The site on this target, an anti-sigma factor antagonist from Kiloniellaceae, mixes exposed methionines, leucines and a phenylalanine with acidic and basic side chains. A binder has to cover the greasy surface without stranding those charges away from water. The starting design is a 67-residue minibinder with two helices. Nothing here comes from an assay: structures and effects on binding are all model predictions.

Target sequence: MEYDIGANGSGTVCHLSADLTFNDHEAFRAMLDDAVAQASGEIVLDLSKLEFIDSAGMGMLLVAQERSQSEGWSLAIDKPQGQVQKMLELAKLGQVVTIRS

Starting design, the first lead: DEEEEEEEILKGITDILDRMMLKALRSDEEEDEDEAVKRVKILLKIGYNIIKVLYEQRAEEEEEEEE

Residues belong to the binder unless marked as the target's.

## Candidate 1

In D28A+V37S+L44A, D28 starts out paired with target K86, V37 against target L90 and K92, and L44 against target M58, L62 and L93. The predicted verdict is an improved binder, which becomes the current lead. S37 hydrogen-bonds to the backbone of target L90, A44 keeps only target M58, and E33 takes over the salt bridge. The new hydrogen bond may help, though no edit is isolated.

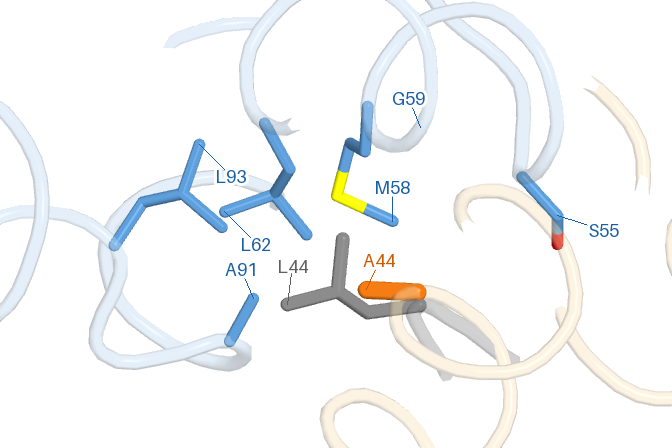
L44A near target M58, L62 and L93, with the old side chain gray, the new one orange and target residues blue. The close-ups each come from a single predicted structure, whose polar contacts are dashed; the discussion ignores those that don't recur across predictions.

## Candidate 2

Consider A44L+K52T+Y55Q. A44 touches target M58, K52 pairs with target E66, and Y55 packs and hydrogen-bonds at target H25 and R29. Predicted affinity is neither raised nor lowered, so the lead stays. T52 and Q55 only graze the target, while L44 touches the same methionine. The contacts do not explain why these losses are tolerated.

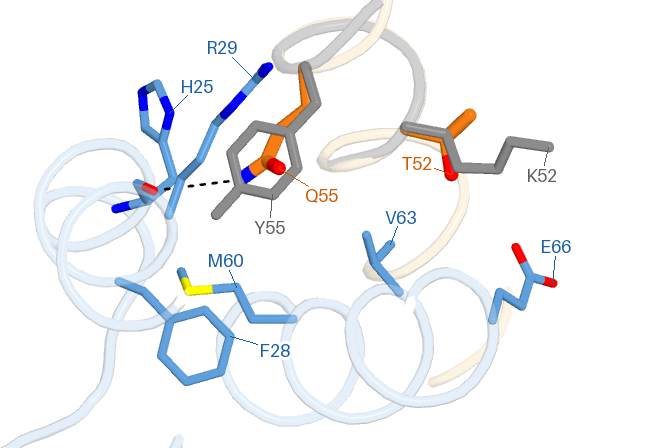
Y55Q+K52T near target H25, R29, V63 and E66.

## Candidate 3

E7K+M21L+R58E replaces E7, hydrogen-bonded to target H25; M21, against target D54, S55 and M87; and R58, paired with target E26 but close to target R29. Predicted binding persists unchanged. K7 loses the hydrogen bond and L21 keeps most of its packing. E58 pairs with the arginine but sits near the glutamate, probably trading one attraction and repulsion for another.

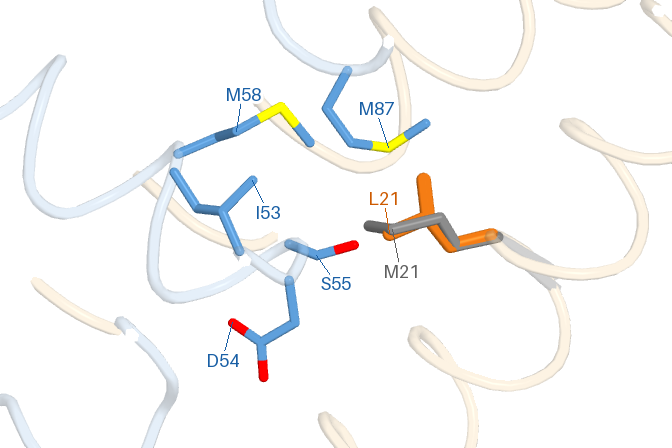
M21L near target D54, S55 and M87.

## Candidate 4

K11E+V40S+E62S alters K11, lying on target F22; V40, among target M58, M87, L90 and A91; and E62, which grazes target R29. Placed in the current lead, these edits shift predicted binding very unfavorably. No reliable complex emerges. A small polar serine plausibly leaves the hydrophobic patch poorly covered.

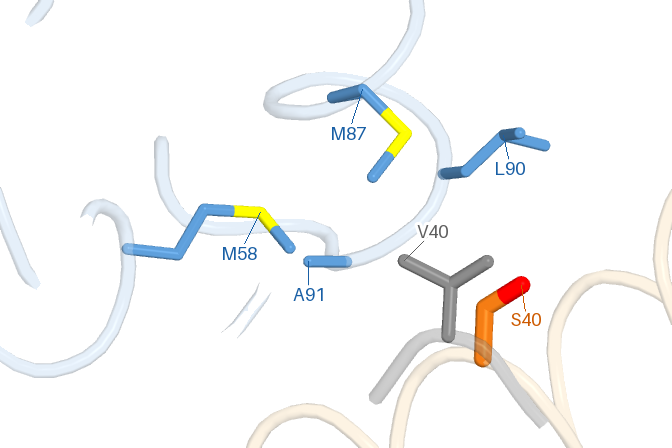
V40S near target M58, M87, L90 and A91.

## Candidate 5

D18A+S37K+L54F removes D18's contact with target D54, S37's hydrogen bond to target L90, and L54's packing against target F22 and H25. The modelled interaction is far weaker than the current lead's. The binder docks differently, with F54 at target S55 and neither A18 nor K37 engaged. The ring may be too bulky for the original position.

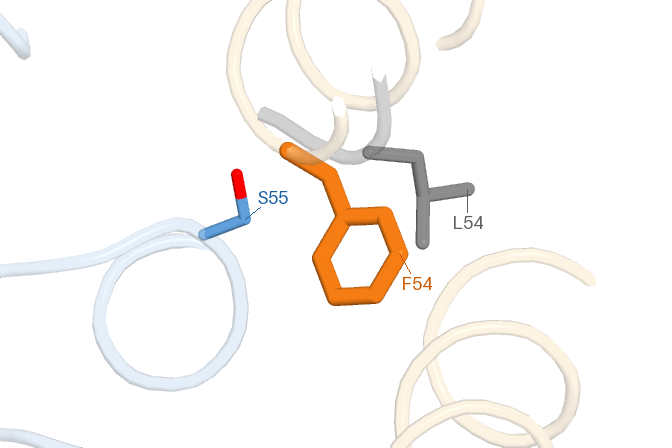
L54F near target S55, with the old binder laid onto the new pose.

## Candidate 6

In K41G+L43Q+G47N, K41 rests on target A91 and K92, L43 brushes target S55, and G47 lies lightly over target S55, A56 and G59. As a result of the edits, much predicted affinity is lost. The model finds no dependable pose. Glycine may loosen the helix at 41, and asparagine may crowd the close approach at 47.

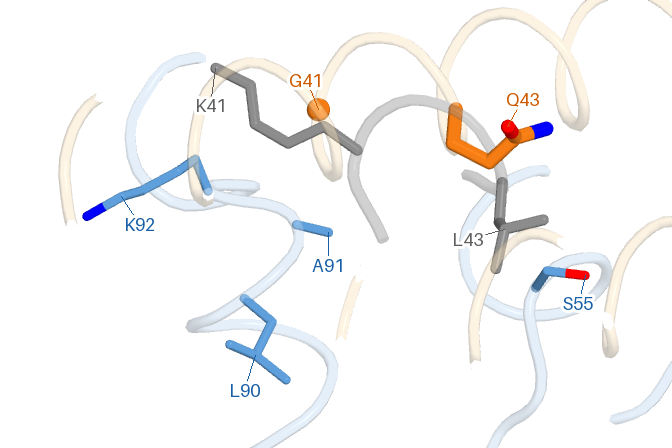
K41G+L43Q near target S55, A91 and K92.

## Candidate 7

S37A+L54M+Y55H changes the serine bonded to target L90, the leucine on target F22 and H25, and the tyrosine across target H25, R29 and V63. The computed verdict is an impaired binder. M54 keeps its partners, but A37 cannot make the side-chain hydrogen bond and H55 covers less surface. Either loss could contribute.

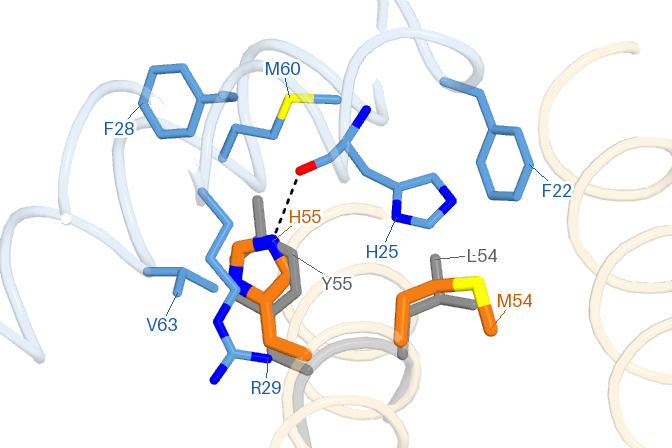
Y55H+L54M near target F22, H25, R29 and V63.

## Candidate 8

Consider K11F+D18E+Y55R, where K11 lies on target F22, D18 beside target D54, and Y55 against target H25 and R29. Predicted affinity is sharply lowered, and the binder's placement becomes uncertain. Like charges are a possible cause: E18 would carry a longer acid toward the aspartate, and R55 would approach another arginine.

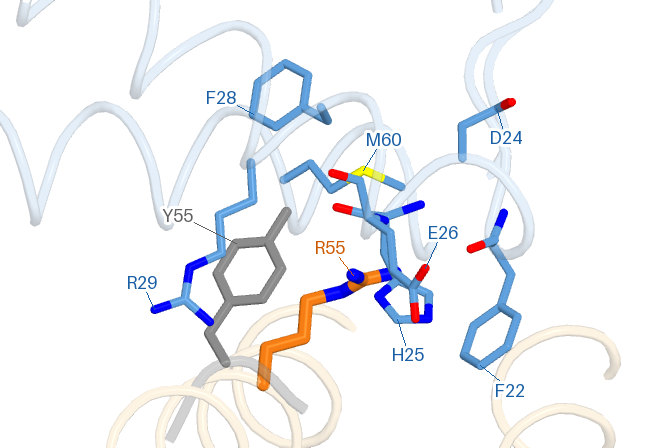
Y55R near target H25 and R29, with the variant laid onto the earlier design's pose.

## Candidate 9

S37D+E62K replaces the hydroxyl bonded to target L90 and a glutamate at the edge of target R29. Relative to the current lead, predicted binding deteriorates. D37 gains a salt bridge to target K92, but the backbone hydrogen bond goes, as does E33's pairing with target K86. K62 makes no lasting contact. The new ion pair apparently does not repay the losses.

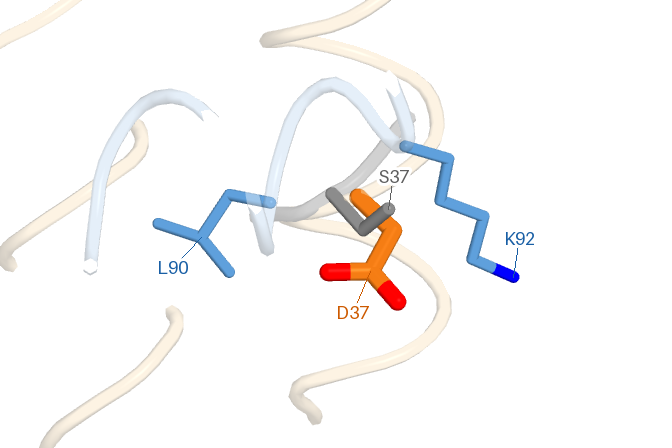
S37D near target L90 and K92.

## Candidate 10

K52P+R58K edits the partners of target E66 and E26, respectively. Placed in the current lead, the pair shifts predicted binding unfavorably. Both salt bridges vanish, P52 touches target V63, and K58 only skims target R29. Since threonine at 52 is tolerated in candidate 2, proline's strain on the helix is a likelier cause than the lost lysine.

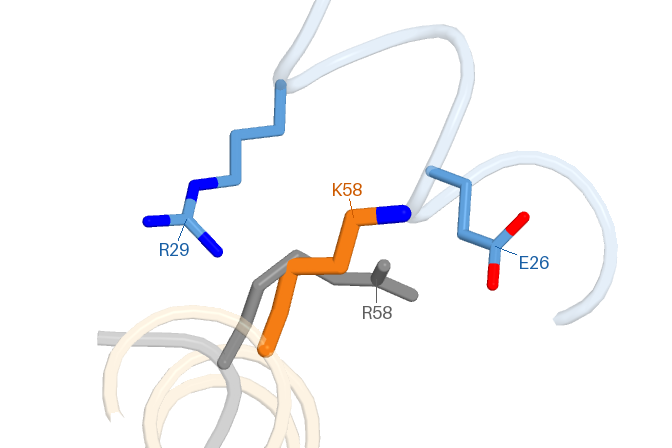
R58K near target E26 and R29.

## Candidate 11

In D18N+M21L+I51M, D18 faces the like charge of target D54, M21 reaches target M87, and I51 covers target A56, G59, M60 and V63. The modelled interaction matches the current lead's. N18 hydrogen-bonds to the aspartate, L21 keeps its methionine contact, and M51 trades target V63 for target F22 and H25. Packing lost at V40 and I50 may cancel the gains.

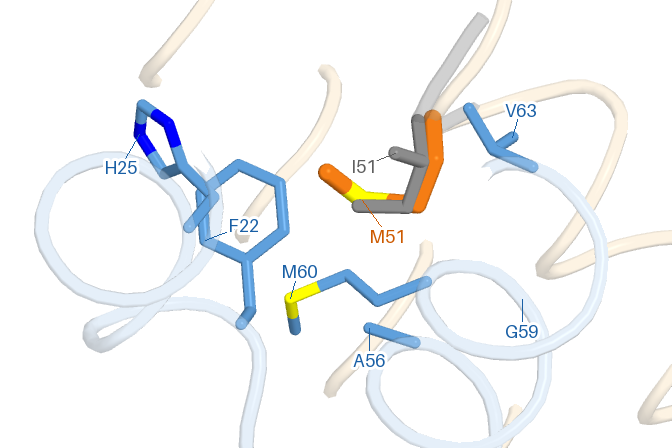
I51M near target F22, H25, A56, G59, M60 and V63.

## Candidate 12

T14I+I51M changes T14, on target F22, and I51, over the target helix around G59. Predicted affinity is neither gained nor lost. I14 adds target A56, and M51 again reaches target F22 and H25. M21, V40 and I50 each shed a contact, so packing seems merely redistributed.

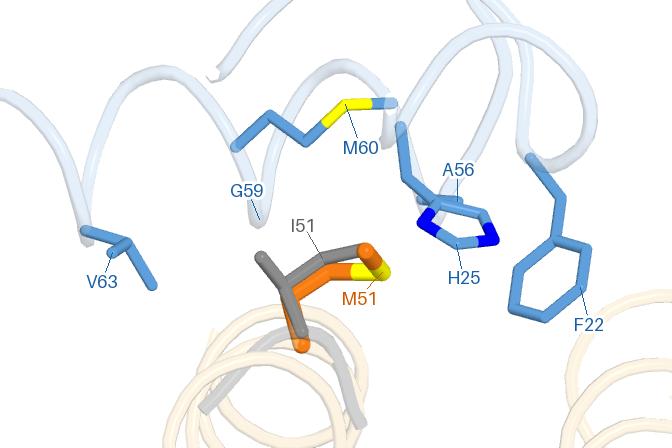
I51M near target F22, H25, G59 and M60.

## Candidate 13

D18L+M21K replaces the residues lying against target D54 and, for M21, target S55 and M87 too. The predicted verdict is a severely impaired binder. No credible pose is found. The edits plausibly invert the local chemistry, putting leucine against an acid and lysine against a methionine.

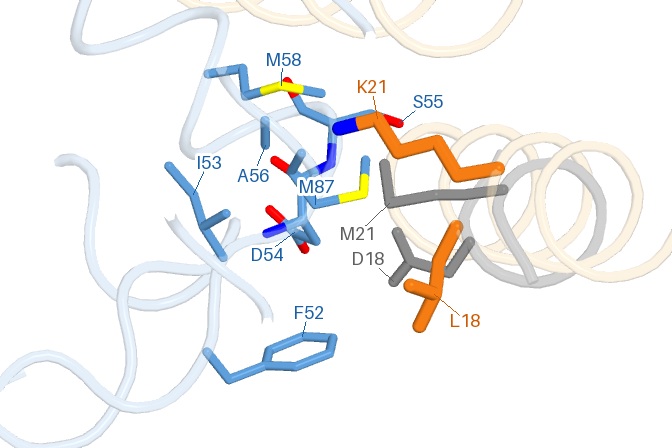
M21K+D18L near target D54, S55 and M87, with the variant laid onto the earlier design's pose.

## Candidate 14

Consider T14I+V40I, with T14 on target F22 and V40 among target M58, M87, L90 and A91. Predicted affinity is raised, making this the current lead. I14 adds target A56, while I40 keeps valine's partners. T14I brings no net gain in candidate 12, so fuller packing by I40 is a reasonable but untested explanation.

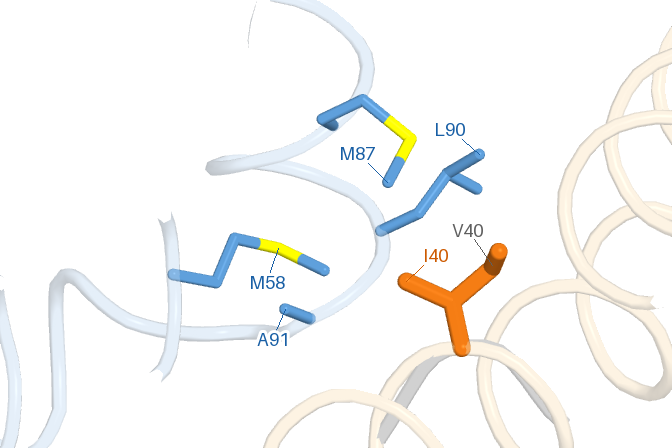
V40I near target M58, M87, L90 and A91.

## Candidate 15

D18N+L25F+I51M changes D18 beside target D54, L25 on target M87, and I51 over target G59 and its neighbors. Predicted binding improves, and all three edits enter the current lead. N18 hydrogen-bonds to target D54 and S55, F25 spreads across target Q83, K86, M87 and L90, and M51 reaches target F22 and H25. The ring's broader coverage may matter most, as the other two edits appear in candidate 11 without net gain, albeit on a different background.

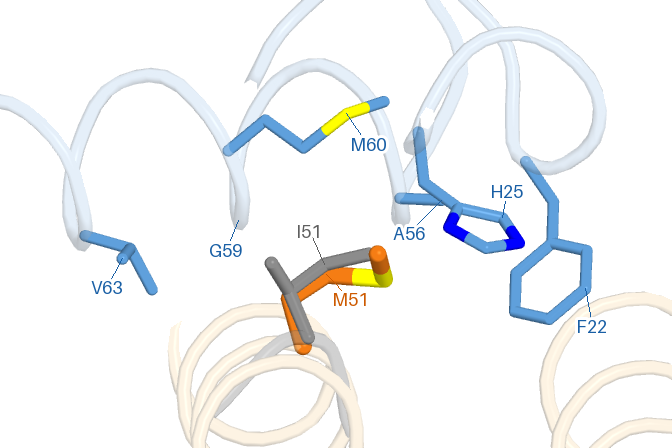
I51M near target F22, H25, A56 and M60.

## Candidate 16

In K11Y+I40V+L54S, K11 touches target F22, I40 touches target M87, L90 and A91, and L54 touches target F22 and H25. These edits shift the current lead's predicted binding very unfavorably. Y11 gains a hydrogen bond to target N23, but V40 loses target M87, S54 hardly reaches the target, and E7 disengages. Thinner hydrophobic packing at both ends of the site is the likely cost.

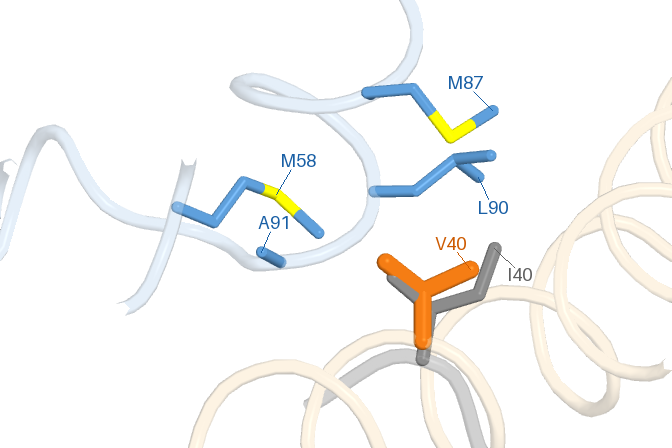
I40V near target M87, L90 and A91.

## Candidate 17

M21L+K41Q+E67Q alters M21 on target S55, M58 and M87, K41 on target A91 and K92, and the uninvolved terminal E67. The modelled interaction is stronger, so this becomes the current lead. L21 adds target D54, Q41 keeps lysine's partners, and Q67 stays free. Removing a positive charge beside target K92 may help, especially as M21L accompanies no gain in candidates 3 and 11.

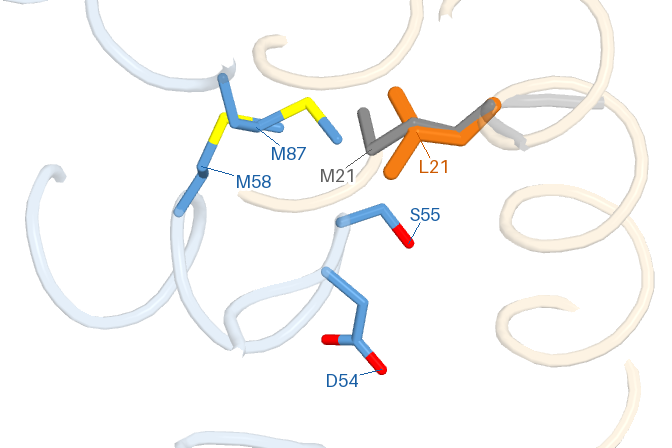
M21L near target D54, S55, M58 and M87.

## Candidate 18

L43I+N49E changes L43, which just brushes target S55, and N49, which has no regular partner. Predicted affinity is neither gained nor lost, and the lead stays. I43 and E49 remain just as peripheral, which probably explains the tolerance.

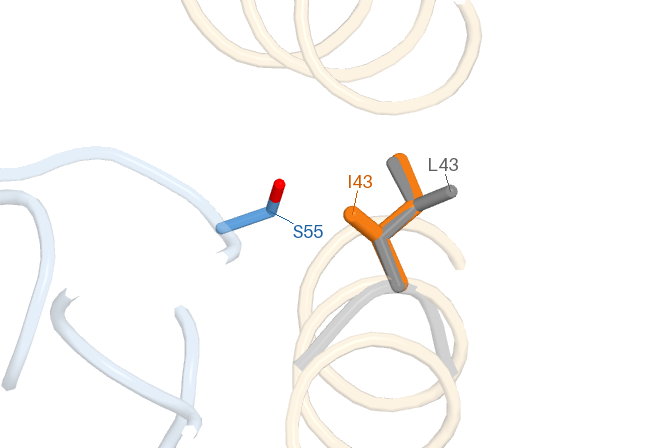
L43I near target S55.

## Candidate 19

L17S+S37W+Y55Q replaces L17 at the edge of target S55, S37 bonded to target L90, and Y55 across target R29, V63 and R67. The computed verdict is an impaired binder. S17 stays marginal, W37 packs against target L90 and K92 without the hydrogen bond, and Q55 only grazes target V63. Because Y55Q is tolerated in candidate 2, losing serine 37 is a plausible cause, though L17S could also disturb the fold.

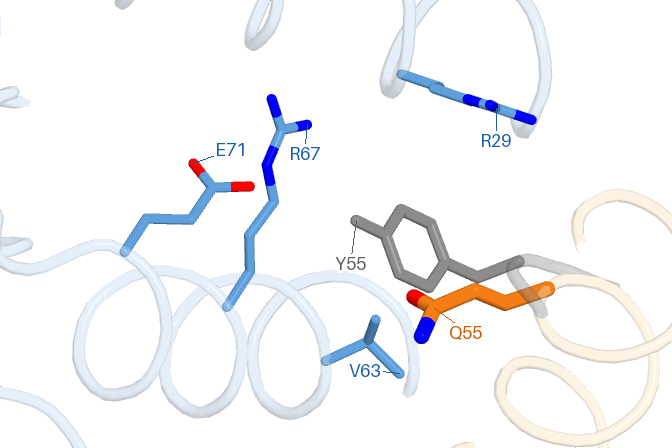
Y55Q near target R29, V63 and R67.

## What the predictions favor

The best design overall is candidate 17, which also carries the edits of candidates 1, 14 and 15. It has a confidently modelled interface and is predicted to bind far better than the start.

Final design: DEEEEEEEILKGIIDILNRMLLKAFRSAEEEDEDEASKRIQILAKIGYNIMKVLYEQRAEEEEEEEQ

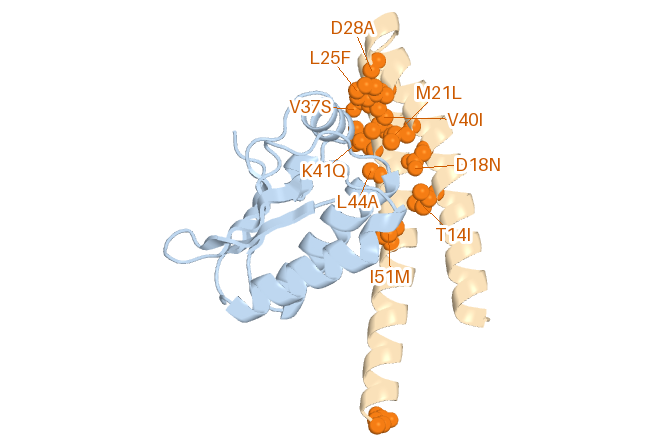
The final complex, with the target pale blue, the binder pale orange and side chains that differ from the start as orange spheres.

Edits always come in groups, so preferences at single positions are inferences. The predictions favor hydrophobic cover on two patches. Binder L21, F25 and I40 share the one formed by target M58, M87, L90 and A91, with A44 at its edge. Binder I14, M51 and L54 surround target F22, as does the stem of K11. Y48 and Y55 cover target V63, although the ring at 55 is not always needed.

Polar groups do best with a specific partner: neutral N18 at target D54 and S55, and small S37 at the backbone of target L90. Every candidate that replaces that serine falls behind. Neutral Q41 appears to suit the spot beside target K92, while salt bridges at 52 and 58 look more negotiable.

The changes to avoid, each seen only alongside others, are polar residues at 21 or 40, alanine, leucine or glutamate at 18, and replacement of K11 or L54. The same caution applies to a larger residue at G47 and to glycine or proline introduced into the second helix.